# Fitting a helical minibinder to ZapA

A long, narrow protein surface poses a chemical problem: a binder must cover scattered nonpolar side chains while accommodating the charges between them. The target here, cell division protein ZapA from a Gammaproteobacteria bacterium, presented such a surface, mostly helical, to an 81-residue, three-helix minibinder.

Target sequence: MTMEVSRDVTVTFEIQGKQHVLRCTEDEAESLQRAAEKFGEYVDDMSSSTSASYLSTDRVIVAVAVNVLDMLLKKEEQLASLQKRIDNLNDKVSEIENDLFRDSD

Starting binder: SAAIVLGLAREFARIHRRQQRLAGRIAEQEERIRELIALVGDPERRRELAEWLREQERPIPEPETIGEALAALDERARLAD

Structure prediction before any mutation:
Amino acid sequence: MTMEVSRDVTVTFEIQGKQHVLRCTEDEAESLQRAAEKFGEYVDDMSSSTSASYLSTDRVIVAVAVNVLDMLLKKEEQLASLQKRIDNLNDKVSEIENDLFRDSD
Amino acid sequence: SAAIVLGLAREFARIHRRQQRLAGRIAEQEERIRELIALVGDPERRRELAEWLREQERPIPEPETIGEALAALDERARLAD
């Protein structure tokens, strides 16, 4: 039998040869580890590309982070749109139910 | 800098889970509306409601991980060359 207990664990990863350690919950550790490794790979790749080879590591990291933040903000807008769609569907359900129950009275 | 990366990864995971929940809720409510439409006796009202539902039904974008977002960013850079 497995008891559900959320515990803090550490995640380690490497960017440009430097090791980083952060604390997270046990539930998010695997996905966070995988995401951090992918981020490091993209920073390494971008630092090696011809269009970004002249930039310092810190500037590449900032450029990637800003672009990811922009994508995150756009996704928040998409989620807000989905919530509005749910609200419209909920309203329609109530409308139809009220009509059906009123008619049966 | 590393803390920023992990913060962004956590936010993507949160958005991914939230999108999955919202997609499930949408599917539930659309099915409920179909059930209710079948109970409406007036054929013209049924037709109006069915058309309204069809206009609401749209594909929900597949949730995206941070790795997939980074891959899309890298592809855009290559195509700009």
């Amino acid at each position: 039998m497995t008891m559900e207990v959320s515990r803090d664990v550490t995640v380690t990863f490497e960017i440009q040869g430097k090791q980083h350690v952060l604390r997270c919950t046990e539930d998010e550790a695997e996905s966070l580890q995988r995401a951090a490794e992918k981020f490091g790979e993209y920073v390494d790749d971008m630092s090696s590309s011809t269009s970004a080879s002249y930039l310092s590591t810190d500037r590449v990291i900032v450029a990637v982070a800003v672009n990811v933040l922009d994508m995150l903000l756009k996704k928040e807008e998409q989620l807000a749109s989905l919530q509005k769609r749910i609200d419209n569907l909920n309203d329609k359900v109530s409308e139809i139910e009220n009509d059906l129950f009123r008619d049966s009275d | 800098s590393a803390a920023i990366v992990l913060g962004l990864a956590r936010e993507f995971a949160r958005i991914h889970r939230r999108q999955q929940r919202l997609a499930g809720r949408i599917a539930e409510q659309e099915e409920r509306i179909r059930e209710l439409i079948a109970l409406v006796g007036d054929p013209e009202r049924r037709r109006e409601l069915a058309e309204w539902l069809r206009e609401q039904e749209r594909p929900i974008p597949e949730p995206e991980t941070i790795g997939e977002a980074l891959a899309a960013l890298d592809e855009r850079a290559r195509l700009a060359d």

All structures and binding changes came from a prediction model's assessment of each variant, and none was measured. Each trial mutated the incumbent, the best binder so far, beginning with the starting design.

## Trial 1: V5I, L8F and I15L

V5I, L8F and I15L likely left complex formation unaffected. In the first helix, Ile5 added target Phe13, Phe8 added target Leu72, and Leu15 kept isoleucine's partners. Salt bridges from binder Arg18 and Glu64 disappeared, possibly offsetting the extra packing.

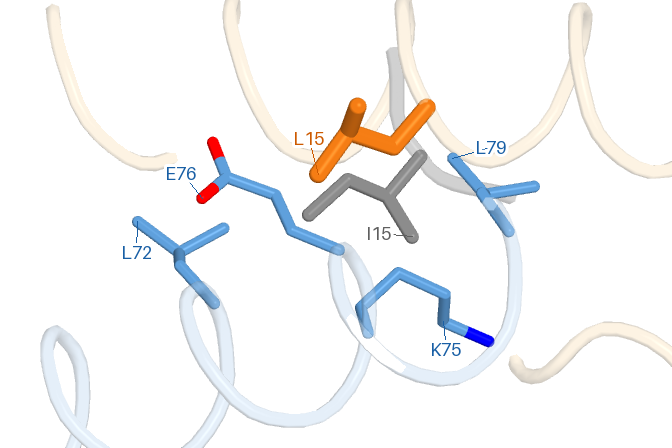
I15L beside target Leu72, Lys75, Glu76 and Leu79, with the old side chain gray, the new one orange and target residues blue. In every panel, a dashed line is a polar contact in that particular model; the text counts only contacts that most of the models share.

## Trial 2: E11D, I15M and L53A

With E11D, I15M and L53A, predicted binding was about as strong as the incumbent's. The shorter Asp11 only grazed target Leu72, while Met15 preserved the packing from target Leu72 to Leu79. Position 53 stayed off the interface.

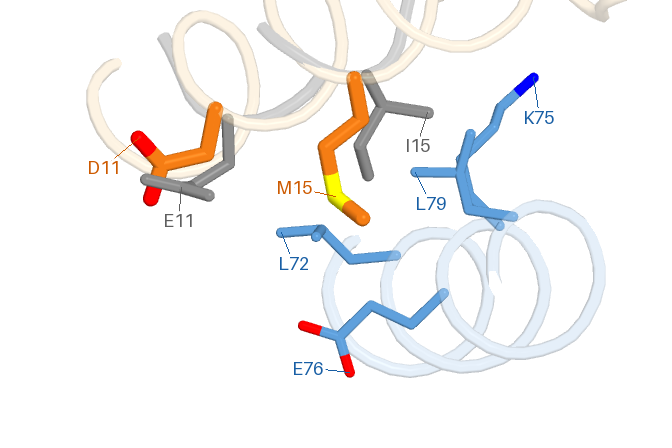
I15M and E11D with target Leu72, Lys75, Glu76 and Leu79.

## Trial 3: I33V, L70I and R76T

According to the prediction, I33V, L70I and R76T made the binder no better or worse at holding ZapA. Val33 loosened the packing around target Leu89 and Val93. In the third helix, Ile70 added target Lys38, and Thr76 gave up a marginal contact.

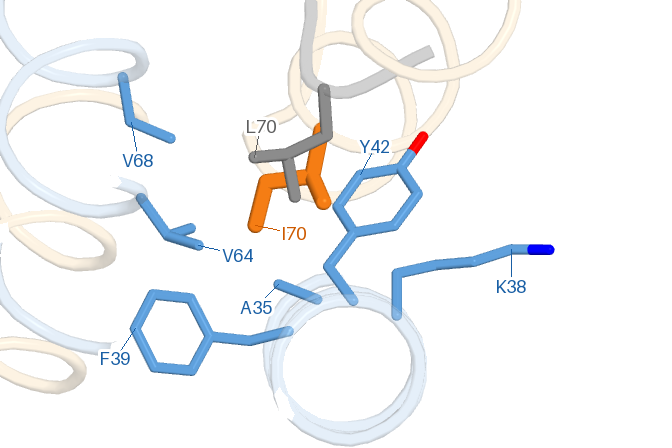
L70I among target Ala35, Lys38, Phe39, Tyr42 and Val68.

## Trial 4: A71D and A80P

A71D and A80P probably had little effect on association. Asp71 exchanged a backbone hydrogen bond to target Tyr42 for a salt bridge with target Lys38, perhaps an even trade. Position 80, in the terminal loop, made no lasting contact.

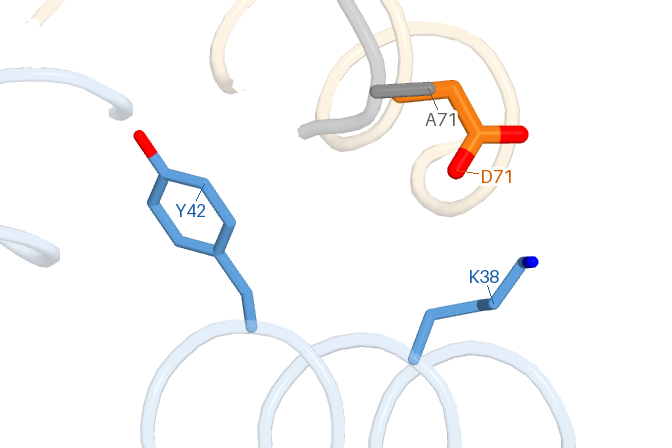
A71D near target Lys38 and Tyr42.

## Trial 5: L36F, L70I and L73M

The L36F, L70I and L73M variant matched the incumbent in modelled strength. Phe36 reached target Leu100 and Met73 reached target Tyr42, but Ile70 lost target Phe39. Nonpolar packing was redistributed without evident profit.

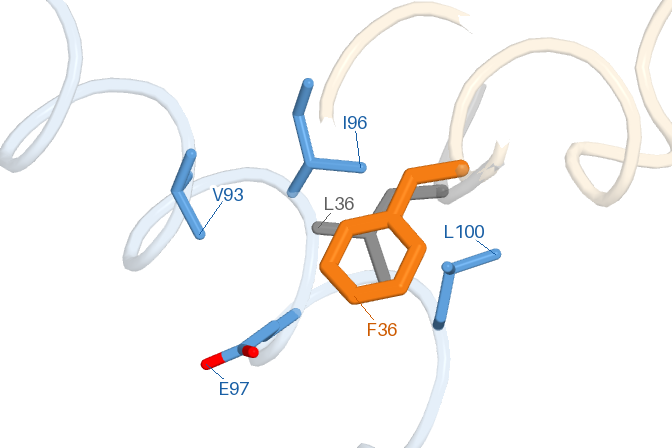
L36F with target Val93, Ile96, Glu97 and Leu100.

## Trial 6: R10F and L36I

R10F and L36I made the binder worse at holding ZapA in the prediction. Arg10 had formed a salt bridge with target Glu28 and a hydrogen bond to the backbone of target Arg23. Phenylalanine could supply neither and rested against target Cys24. Ile36 also lost target Val93, so either mutation could have been responsible.

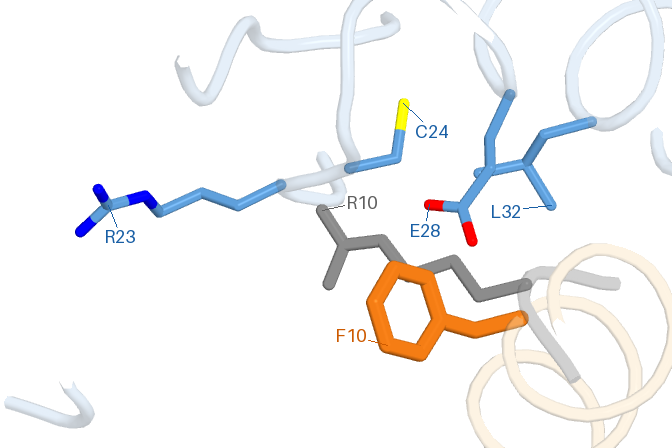
R10F with target Arg23, Cys24, Glu28 and Leu32.

## Trial 7: I37L and E57S

I37L and E57S likely left complex formation unchanged. Position 37 lay off the interface, and loop position 57 only brushed target Arg85 with either side chain.

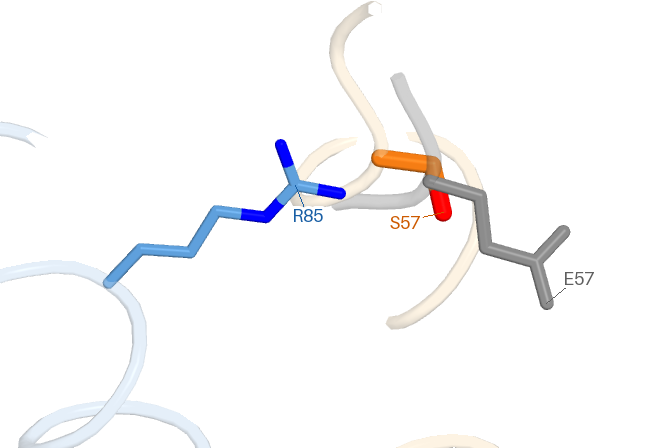
E57S near target Arg85.

## Trial 8: F12Y, R32L and L73M

With F12Y, R32L and L73M, the computed grip equalled the incumbent's. Tyr12 added target Met71, and Met73 kept leucine's partners. Leu32 retained target Val93 but lost the salt bridge to target Glu97, which appeared dispensable in this combination.

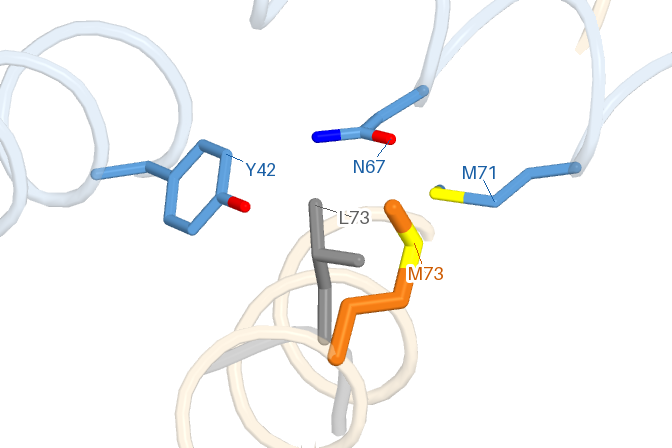
L73M with target Tyr42, Asn67 and Met71.

## Trial 9: A3V, Q29S and A69V

By the model's estimate, A3V, Q29S and A69V neither helped nor hindered binding. Ser29, though shorter than glutamine, preserved both the packing on target Leu89 and the hydrogen bond to target Asn90. Val69 settled against target Met71, while Val3 made no stable contact.

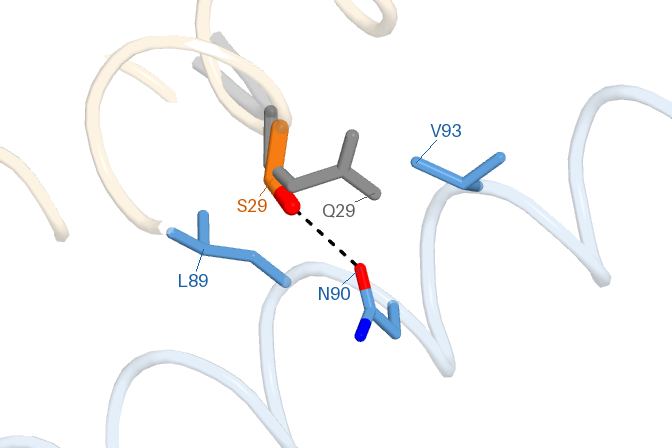
Q29S with target Leu89, Asn90 and Val93.

## Trial 10: L39A, W52L and L70M

L39A, W52L and L70M likely disfavored complex formation. Ala39 could not reach target Leu100, Leu52 in the second helix exchanged target Leu89 for Val93, and Met70 lost target Phe39. That last contact had also vanished without penalty in trial 5, suggesting that the cost lay elsewhere, perhaps in the smaller side chains.

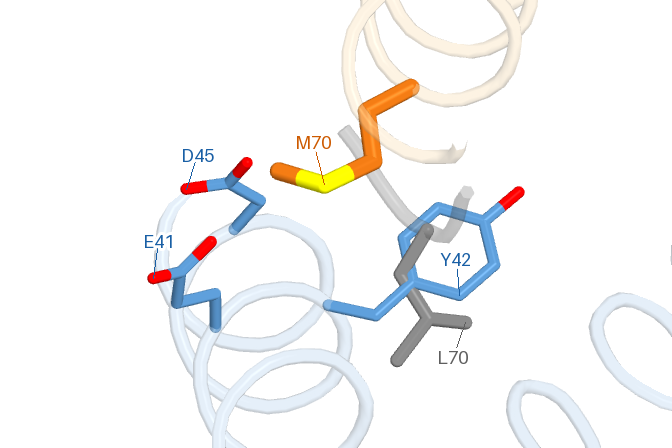
L70M near target Glu41, Tyr42 and Asp45, with the old binder laid onto the new pose.

## Trial 11: W52Y and I66V

The W52Y and I66V variant was predicted to bind about as firmly as the incumbent. Tyr52 kept target Lys92 but lost Leu89, and Val66 still met target Ala35. Losing Leu89 from position 52 thus seemed insufficient to explain trial 10.

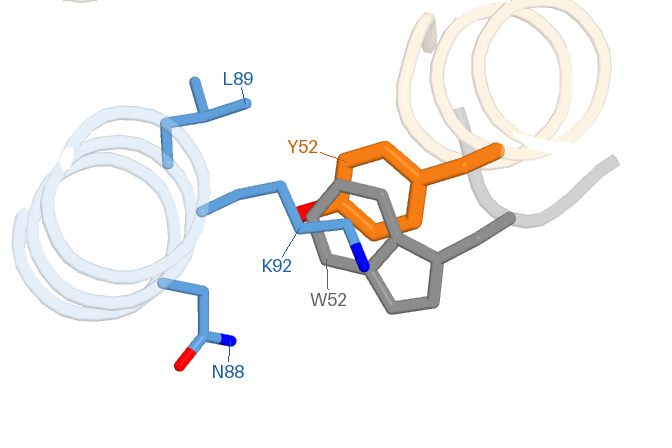
W52Y with target Asn88, Leu89 and Lys92.

## Trial 12: R18K and L49M

According to the prediction, R18K and L49M left the binder's hold essentially unaltered. Lys18 stayed against target Leu79 but lost the salt bridge to target Glu76, as had happened in several neutral trials. Met49 took over leucine's packing on target Ile96.

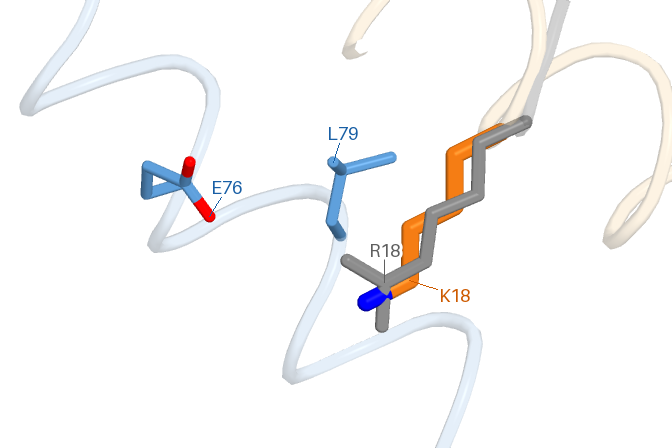
R18K with target Glu76 and Leu79.

## Trial 13: L8F and D74R

L8F and D74R likely favored complex formation, and this variant became the incumbent. Phe8 kept target Ala65, Val68 and Leu69 and added Phe39 and Leu72. Asp74 had made no stable contact, whereas Arg74 lay against target Tyr42 and formed salt bridges with target Glu41 and Asp45, despite the like charge of target Lys38 nearby.

A long, positive side chain plausibly suited this acidic patch. The neutral result with L8F in trial 1 also pointed toward D74R, but neither mutation was tested alone.

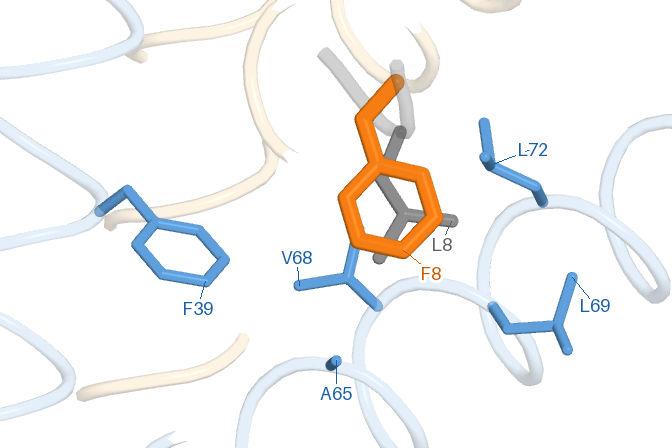
L8F among target Phe39, Ala65, Val68, Leu69 and Leu72.

## Trial 14: E30Q, R32Y and R78F

With E30Q, R32Y and R78F, modelled binding was weaker than in the new incumbent. Gln30 lost the salt bridge to target Arg85, and Tyr32 reduced the one with target Glu97 to a hydrogen bond. Phe78 abandoned the pairing that Arg78 had acquired with target Asp45. Since R32L had been tolerated, the other charge losses were the likelier causes.

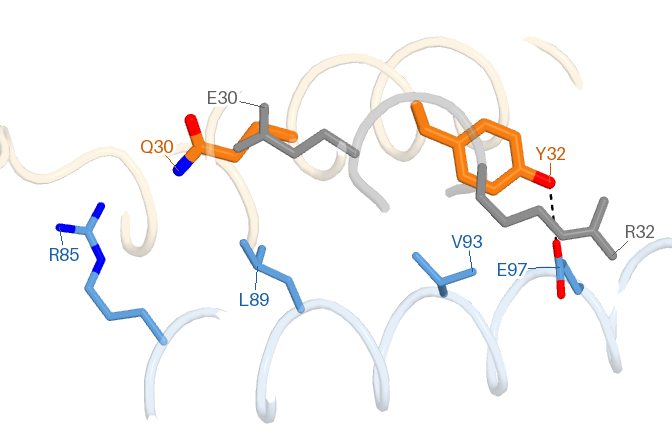
R32Y and E30Q with target Arg85, Leu89, Val93 and Glu97.

## Trial 15: R10T, E30M and A69S

R10T, E30M and A69S worsened the binder's predicted hold. Thr10 lost the salt bridge to target Glu28, Met30 lost the one to target Arg85, and Ser69 withdrew from target Met71. Positions 10 and 30 had each been neutralized in an earlier weakened variant, consistent with a role for their charges.

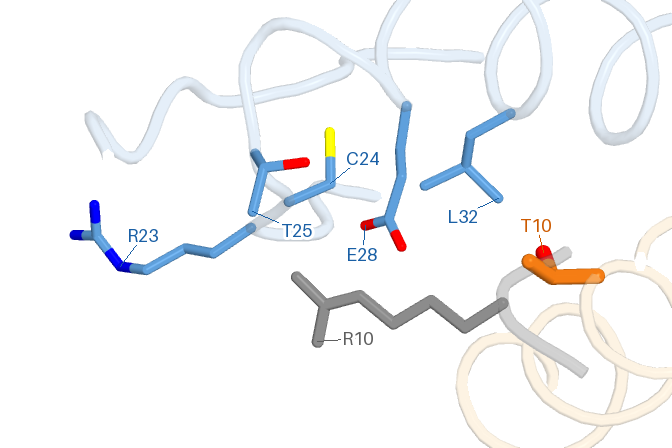
R10T with target Arg23, Cys24, Thr25, Glu28 and Leu32.

## Trial 16: I66F, A71D and A80P

I66F, A71D and A80P likely promoted association, and all were carried forward with L8F and D74R. The larger Phe66 spanned target Ala35 and Val68, where isoleucine had met only Ala35. Asp71 paired with target Lys38, and Pro80 remained off the interface.

A71D and A80P had been neutral in trial 4, making Phe66 an attractive explanation. The background had changed, however, and Asp71 might now have eased the repulsion between binder Arg74 and target Lys38.

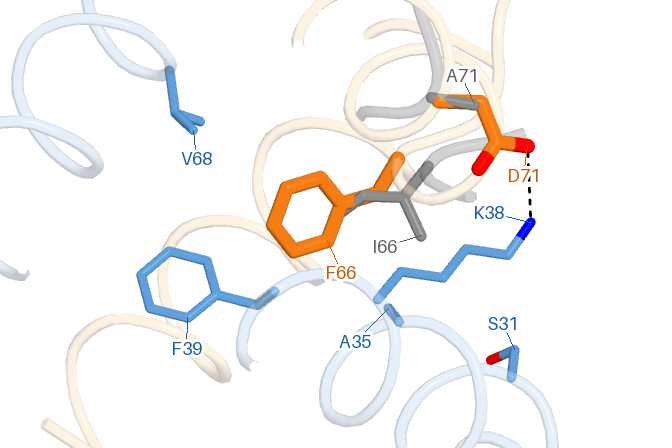
I66F and A71D with target Ala35, Lys38, Phe39 and Val68.

## Trial 17: F8V and I33N

In the F8V and I33N variant, predicted binding was far weaker than the incumbent's. Ile33 had packed against target Leu89, Lys92 and Val93, whereas Asn33 only skimmed Val93. Val8 kept phenylalanine's partners and added target Phe39, though with less bulk.

Valine at position 33 had loosened packing without penalty, so the polar amide may have been the greater problem. A cost from shrinking position 8 could not be excluded.

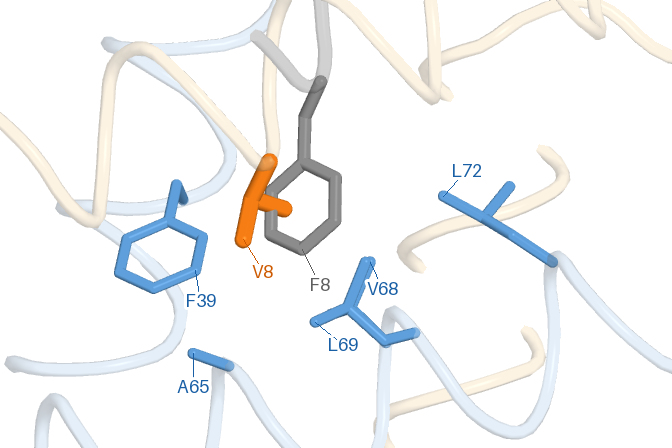
F8V among target Phe39, Ala65, Val68, Leu69 and Leu72.

## The design and its target

The best design came from trial 16 and carried L8F, I66F, A71D, D74R and A80P. Its modelled interface was confident and ranked above the starting one.

Final binder: SAAIVLGFAREFARIHRRQQRLAGRIAEQEERIRELIALVGDPERRRELAEWLREQERPIPEPETFGEALDALRERARLPD

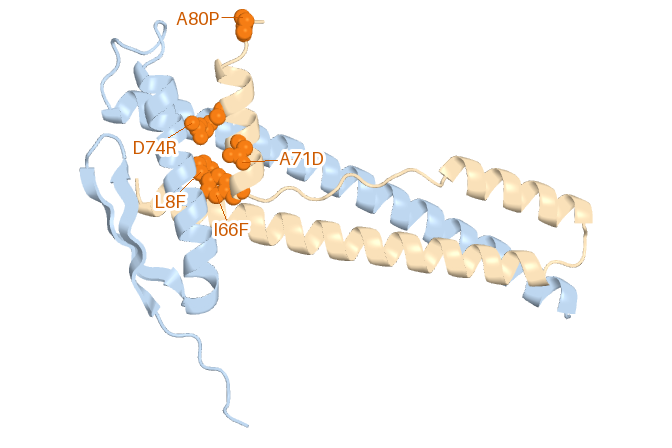
The whole final complex, with the target pale blue, the binder pale orange and side chains that differ from the start as orange spheres.

The predictions favored a continuous nonpolar face along the first helix. Binder Phe8 covered target Ala65, Val68 and Leu69, while positions 12, 15, 22, 26, 33, 36 and 39 followed the target helix from Leu72 to Leu100. Similar hydrophobic side chains were often interchangeable, and an aromatic at position 66 accompanied a gain.

Around this face, the predictions favored complementary charges: binder Arg10 opposite target Glu28, Asp71 opposite target Lys38, and Arg74 opposite target Glu41 and Asp45. Glu30 and Arg78 seemed worth keeping, although their salt bridges were absent from the final model. The changes to avoid were neutralizing position 10, making position 33 polar, and sharply shrinking positions 8 or 39. Each came with other mutations, so these cautions remained inferences.